# Substitutions in a minibinder against a bacterial DUF4240 domain-containing protein

Target: MDLKDFWAIIQDVHDRSDGDMEAKCDRLQTQLAGLSAEEAIAFSQHFDALMDRAYDWSLWGAAYLLQGGCSDDAFSDFRASLISRGQAAYETAIANPDAIDITDFDEEAWFFEGFQYAVADGVEAAAGFSPPRLQPHPNQPSGEEWQEEELEQLLPRLTALMEAADSD

Starting minibinder: DEEIKRFLKEFWEEVQELYKAGRATRKEIRRVYRKLFRRYSRNPDIDKEELSREGEKLLEELKEKYVR

Predicted structure:
């Protein structure tokens, strides 16, 4: 299984779930259970690599604006939920977090804890064990750490959109 | 800490107004929280970690009490 196959699974599950994150998690686990052990291991490795790539200060800044504060655990939920939305949404957010499309923003769906557990459970069911990571967890995010007061300048489009959305 | 108390009081008051107006949904309570958190977190002297901890605690309590 290469990365193209990974995204095909993610996209199919996303398209069939109509924004319902619990349905998405159930469908993912069903589809992963049909994989060979070798395919499930590769899926897990792609997911881990995409989670690590998303561990970035600028992306965390976007999550911070979207949630109103964002812990490391909440950022983990955000990164997994972002992957679950498909390659186009993921690559947009990685390339420019300020360009994230919030048209249908739903905090509970966009910070959904269950998706990374659905991946882990589905992979374990298919592989017969929890695959080890290829690379250690990053010790810190990539990019430049921000101070909260800098986010308006760093992410001006998202700041303006969230201020307008939060208005009465 | 005085700023944090002011934040918590203002958040509680706005949620009470949402409730009285029949608008106390999970989405509206999060919107109010996000609006107030952004305003208070811009103060460089405020303890952002305590603001987040106390704010999320009250947020969960208010969602439990008023949304169901």
């Amino acid at each position: 299984m290469d990365l193209k196959d990974f995204w095909a699974i993610i996209q199919d599950v996303h398209d069939r779930s109509d924004g319902d994150m619990e349905a998405k998690c159930d469908r993912l686990q069903t589809q992963l259970a049909g994989l060979s052990a070798e395919e499930a291991i590769a899926f897990s490795q792609h997911f881990d690599a995409l989670m690590d790539r998303a561990y970035d200060w600028s992306l965390w800044g976007a999550a911070y604006l979207l949630q109103g504060g964002c812990s490391d655990d909440a950022f983990s939920d955000f990164r997994a939920s972002l992957i679950s939305r498909g390659q186009a949404a993921y690559e947009t957010a990685i390339a420019n977090p300020d360009a994230i499309d919030i048209t249908d923003f739903d905090e509970e769906a966009w910070f959904f804890e269950g998706f990374q557990y659905a991946v882990a459970d589905g992979v374990e069911a298919a592989a017969g064990f929890s695959p080890p990571r290829l690379q250690p967890h990053p010790n810190q995010p990539s990019g430049e750490e921000w101070q909260e007061e800098e986010l308006e300048q760093l992410l001006p489009r998202l700041t303006a959109l969230m201020e307008a959305a939060d208005s009465d | 800490d005085e700023e944090i108390k002011r934040f918590l009081k203002e958040f509680w008051e706005e949620v009470q107004e949402l409730y009285k107006a029949g608008r106390a949904t999970r989405k509206e309570i999060r919107r109010v929280y996000r609006k107030l958190f952004r305003r208070y977190s811009r103060n460089p002297d405020i303890d952002k970690e305590e603001l987040s901890r106390e704010g999320e605690k009250l947020l969960e309590e208010l969602k439990e009490k008023y949304v169901r």

All structures and outcomes here are computed predictions, untested by experiment.

## 1. R30A

Binder R30, in helix 2, forms a salt bridge with target E107 and hydrogen-bonds to the Q67 backbone. What does alanine do here?

Predicted binding is stronger, and R30A is kept. A30 only grazes E107, but the binder shifts: its S41 and K48 gain polar contacts with target E148, and its S52 meets target S71. Shortening the side chain may permit a better overall fit.

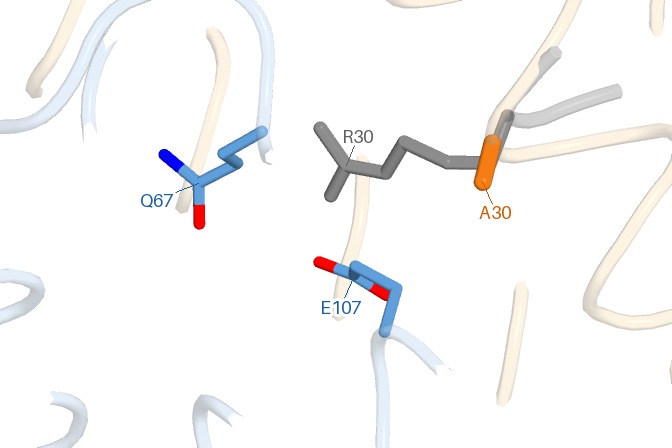
R30A near target Q67 and E107, with the old side chain gray, the new one orange and target residues blue. In every panel, a dashed line is a polar contact in that particular model; only those that persist from model to model count as bonds in the text.

## 2. K27R, A30L, S41Y, K63L

Binder K27 and A30 brush target F105 and E107 respectively, S41 hydrogen-bonds to E148, and K63 pairs with E107 and E108. How do these substitutions fare together?

They bring a large predicted loss, with no reliable placement on the target. Removing K63's charge or crowding position 41 could be responsible, but neither is isolated.

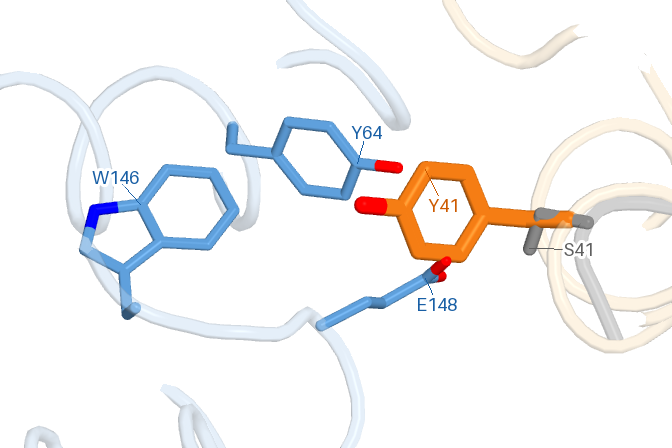
S41Y overlaid on the earlier pose, with target Y64, W146 and E148.

## 3. V15L, K35E, E56Y, K63E

Binder V15 and K35 lack steady target contacts, while in helix 3, E56 hydrogen-bonds to target Q67 and S71 and K63 pairs with E107 and E108. What follows from changing all four?

Predicted binding is far weaker, and the pose becomes uncertain. E63 would face like charges and Y56 could disrupt hydrogen bonds, though their separate effects are unknown.

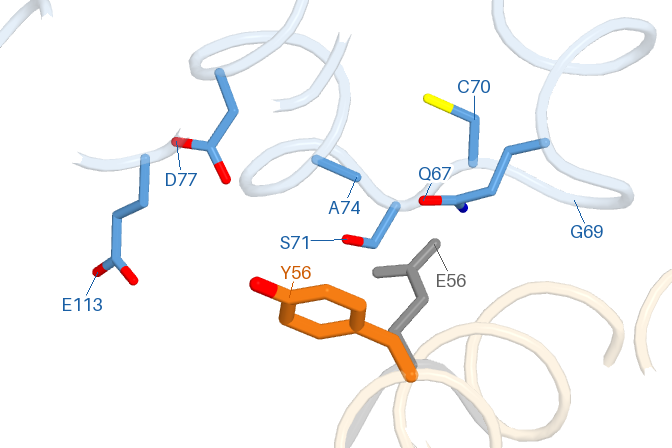
E56Y overlaid on the earlier pose, near target Q67 and S71.

## 4. K63R

Can arginine stand in for binder K63 opposite target E107 and E108?

The substitution is expected to reduce affinity sharply, and no dependable pose emerges. The charge is unchanged, so lysine's smaller tip may matter.

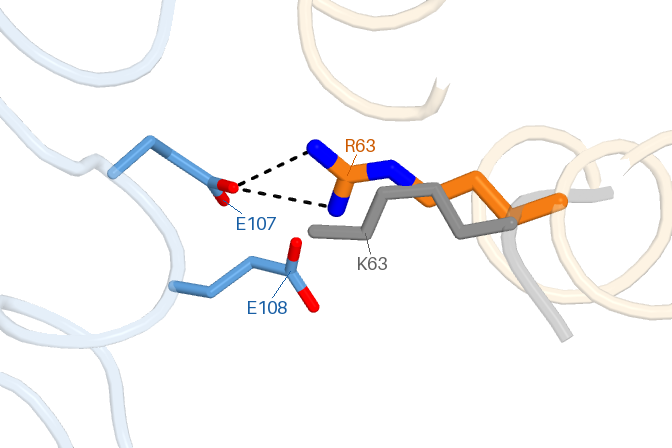
K63R with target E107 and E108.

## 5. S52Y

Binder S52, in helix 3, rests against target S71. What happens with a much larger tyrosine?

This is a predicted gain, and the mutant becomes the running best. Y52 lies along the target's G68–S71 loop and hydrogen-bonds to Q67, while binder Y33 reaches the G68 backbone. Glycines leave backbone exposed for a ring to cover, which may outweigh the polar contacts lost with target E148.

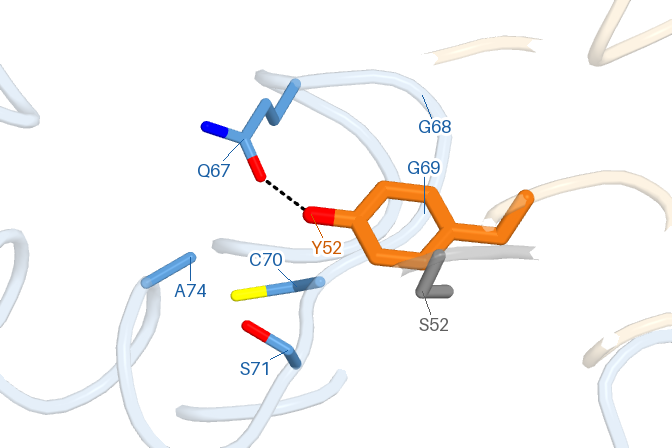
S52Y beside target Q67 through S71.

## 6. A30L

Binder A30 scarcely reaches target E107. How does leucine compare?

It is predicted to destabilize the complex severely, leaving its geometry unresolved. The extra bulk may not fit the current pose.

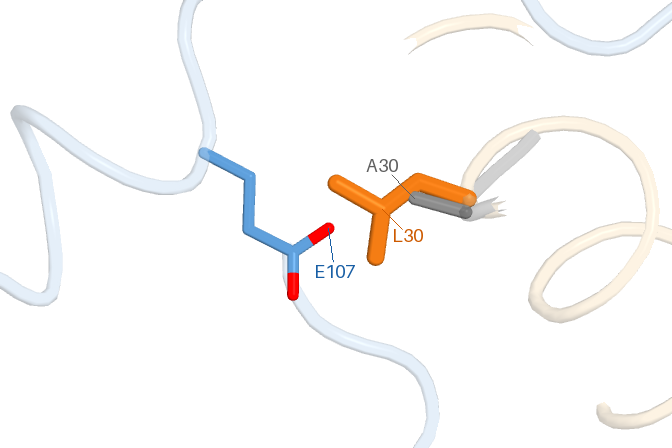
A30L overlaid on the earlier pose, with target E107.

## 7. K48L

Binder K48, in helix 3, lies against target E148 and forms a salt bridge with E149. What if it becomes leucine?

Predicted binding is much weaker, with no settled pose. Leucine cannot pair with a carboxylate, and this version of the binder may depend on that pairing.

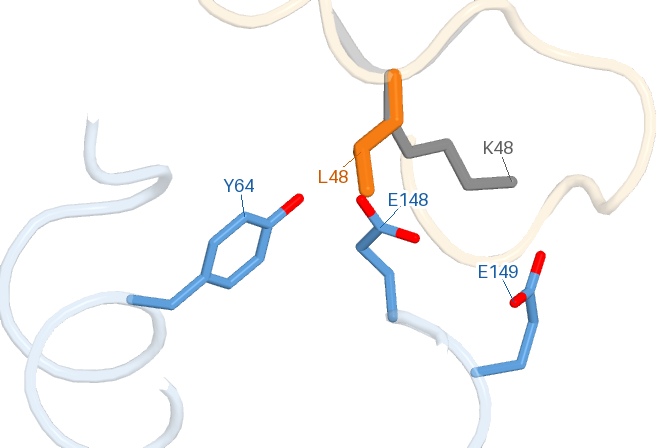
K48L overlaid on the earlier pose, with target Y64, E148 and E149.

## 8. A30L, Y33W, F37W, R42G

Along binder helix 2, A30 grazes target E107, Y33 hydrogen-bonds to the G68 backbone, F37 covers Y64, G68 and G69, and R42 pairs with E152 and E163. What is their combined replacement worth?

The result is a large predicted loss and an uncertain pose. A30L alone already does this, so the larger rings and the glycine cannot be judged.

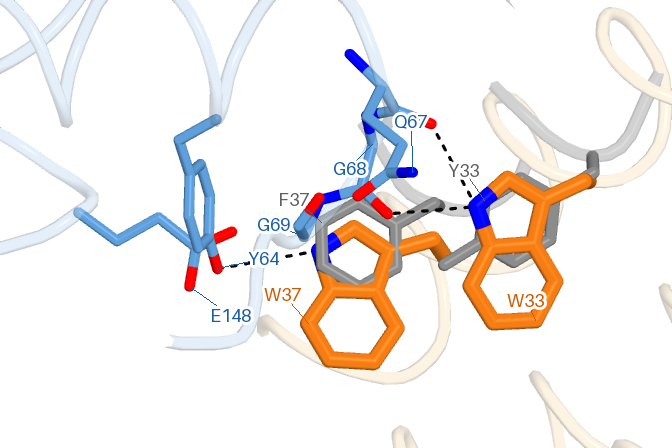
F37W and Y33W near target Y64, G68 and G69.

## 9. K27E

Binder K27, in helix 2, now lightly touches target D106. Does reversing its charge matter?

The reversal is expected to reduce affinity greatly, and the binder finds no clear position. Repulsion from the target's acidic D106–E108 stretch is a plausible cause.

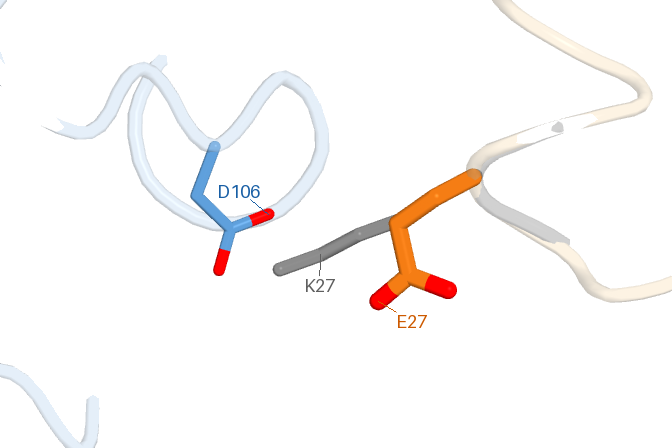
K27E overlaid on the earlier pose, with target D106.

## 10. Y52Q

Binder Y52 covers the target's G68–S71 loop and hydrogen-bonds to Q67. What does glutamine offer?

Predicted binding falls steeply, without a credible pose. Glutamine may lack both tyrosine's flat packing surface and serine's compactness.

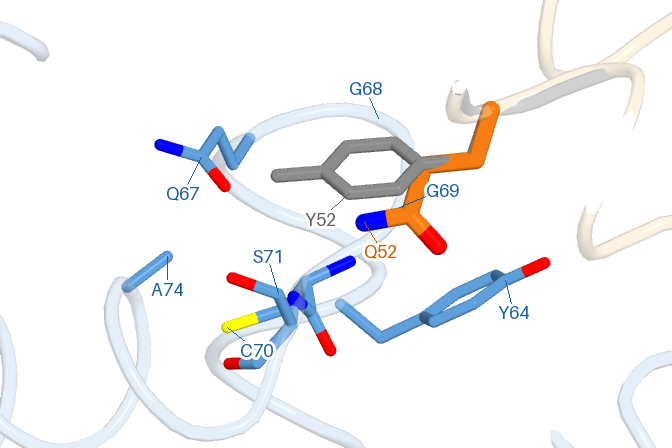
Y52Q overlaid on the earlier pose, beside target Q67 through S71.

## 11. A30E

Binder A30 sits at the edge of target E107. How does glutamate fare there?

A large predicted loss follows, and the placement is unreliable. Neighboring carboxylates probably repel, and added size may contribute.

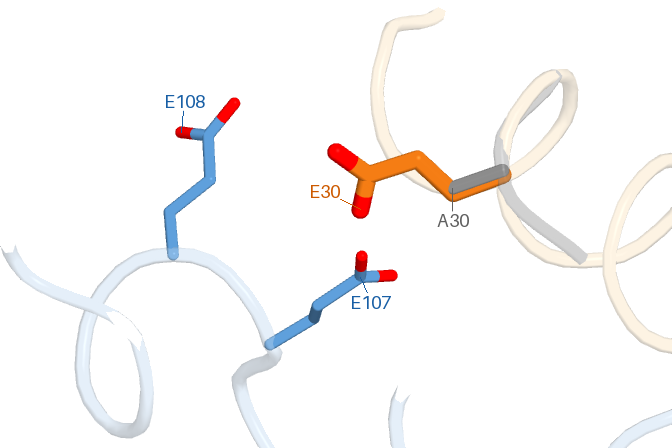
A30E overlaid on the earlier pose, with target E107 and E108.

## 12. F11L

Binder F11, in helix 1, has no steady target contact. What does leucine change?

It is predicted to destabilize the complex greatly, leaving no convincing pose. Interface contacts do not explain this; the ring may support the binder's own fold.

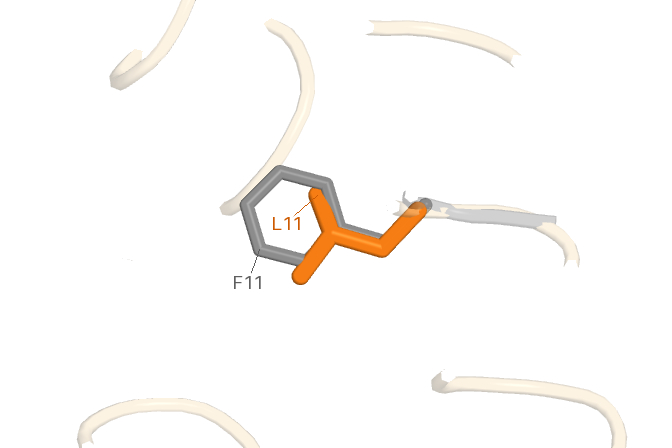
F11L overlaid on the earlier pose, with no target residue close enough to draw.

## 13. E60R

Binder E60, in helix 3, also makes no lasting target contact. What comes of switching it to arginine?

The switch is expected to enhance affinity and joins the running best. R60 makes no steady contact either, although binder K27 now packs against target D106. A more positive binder may suit this acidic target at long range.

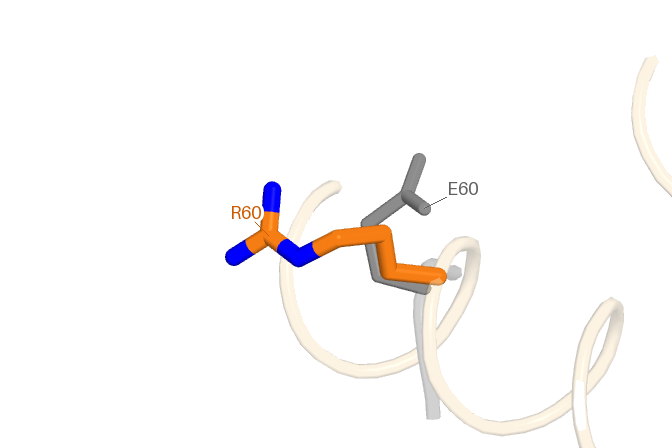
E60R, with no target residue close enough to draw.

## 14. E14L

Binder E14, in helix 1, lies near the like-charged target D168. What is the effect of an uncharged leucine?

Predicted binding is far weaker, and the pose is poorly defined. The contacts do not explain this, since removing a repulsion would ordinarily help.

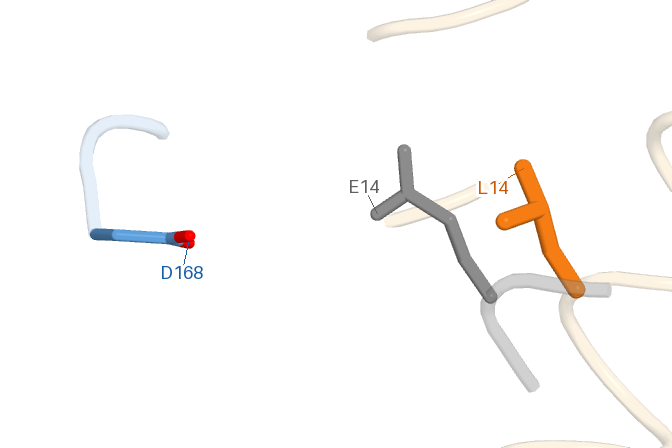
E14L with target D168.

## 15. E14R, K27R, R31Q, K63A

Binder E14 is near target D168, K27 touches D106, R31 holds the D166 backbone and pairs with D168, and K63 pairs with E108. How does this mutant compare?

It shows a large predicted loss, with no trustworthy pose. Giving up the salt bridges of R31 and K63 may contribute, but no substitution can be singled out.

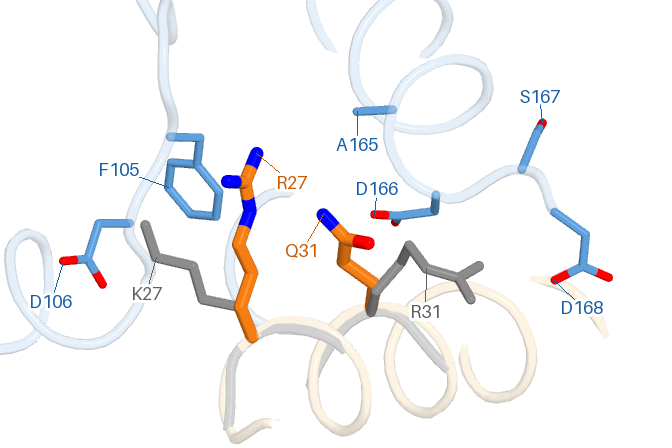
R31Q and K27R overlaid on the earlier pose, near target D106, D166 and D168.

## 16. D1N, A30L, K48L, Y52S

Binder D1 has no steady target contact, A30 grazes target E107, K48 engages E148 and E149, and Y52 covers the G68–S71 loop. What do these substitutions do together?

They are predicted to stabilize the complex, and all are carried forward. The binder shifts: L30 packs against target E107, L48 brushes Y64, and S52 hydrogen-bonds to the C70 backbone, while N1 stays free. Binder R34 gains hydrogen bonds to the backbone of target L65 and L66, and S41 recovers its bond to E148.

Each leucine alone brought a large predicted loss with Y52 present. Serine may allow a pose that accommodates them, but A30L also fared badly alongside S52 in mutant 2, and the binder now carries R60 too. Credit belongs to the combination.

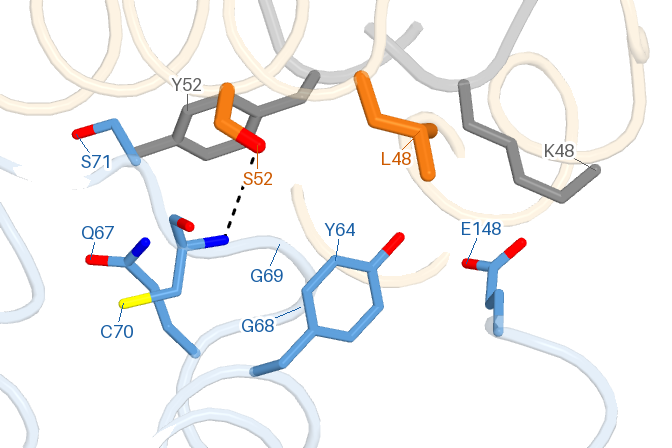
Y52S and K48L near target Y64, C70, S71 and E148.

## 17. R26L

Binder R26, in helix 2, packs against target E108 and forms a salt bridge with it. What happens when only a hydrophobic side chain remains?

Predicted affinity drops sharply, and no firm pose is found. This acidic patch probably needs the charge that leucine lacks.

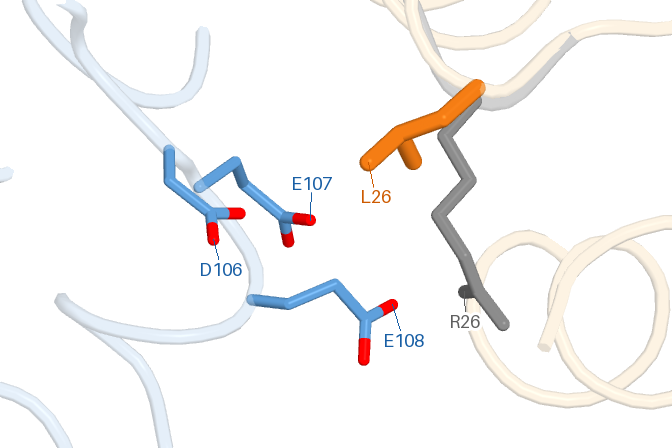
R26L overlaid on the earlier pose, with target D106, E107 and E108.

## 18. F37L

Binder F37 lies across target Y64, G68 and G69. Can leucine fill the same role?

Predicted binding is much weaker, and the arrangement becomes uncertain. A branched side chain likely covers the tyrosine and glycine backbone less well than a flat ring.

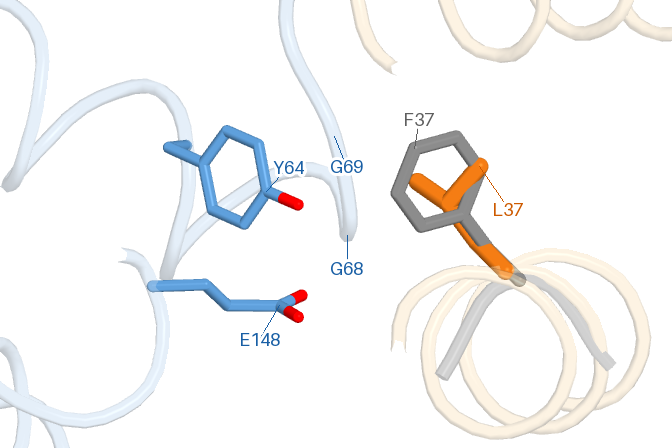
F37L overlaid on the earlier pose, with target Y64, G68 and G69.

## What the predictions favor

Mutant 16 is the overall best, with a confidently modelled interface and far stronger predicted binding than the start. Its net substitutions are D1N, R30L, K48L and E60R.

Final minibinder: NEEIKRFLKEFWEEVQELYKAGRATRKEILRVYRKLFRRYSRNPDIDLEELSREGEKLLRELKEKYVR

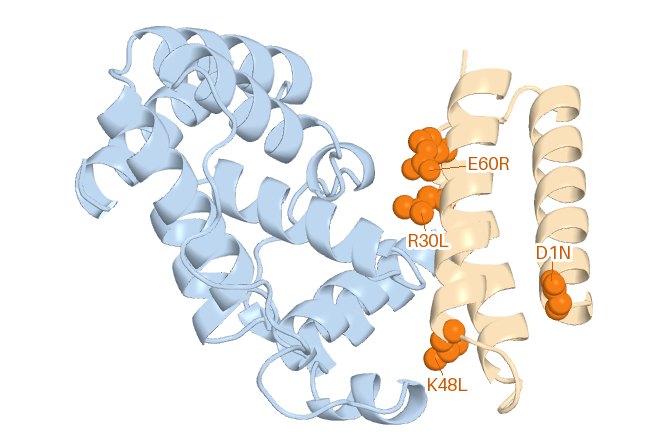
The final complex, target pale blue and binder pale orange, with side chains that differ from the start as orange spheres.

The predictions favor positive side chains facing the target's acidic patches: binder R26 at E108, lysine specifically at position 63 beside E107 and E108, and R31 and R34 near D166. Arginine is also preferred to glutamate at binder position 60, outside the contact surface.

Against target Y64, G68 and G69, they favor the aromatic ring of binder F37. Around it, binder S41, E49, S52 and E56 supply hydrogen bonds to target E148, D72, C70 and Q67 respectively, though their individual contributions are not isolated. Binder positions 30, 48 and 52 are best chosen together, since the two leucines are favored only in the combination that includes S52.

The predictions argue against glutamate at binder positions 27 and 30, glutamine at 52, and leucine in place of F11, E14, R26 or F37.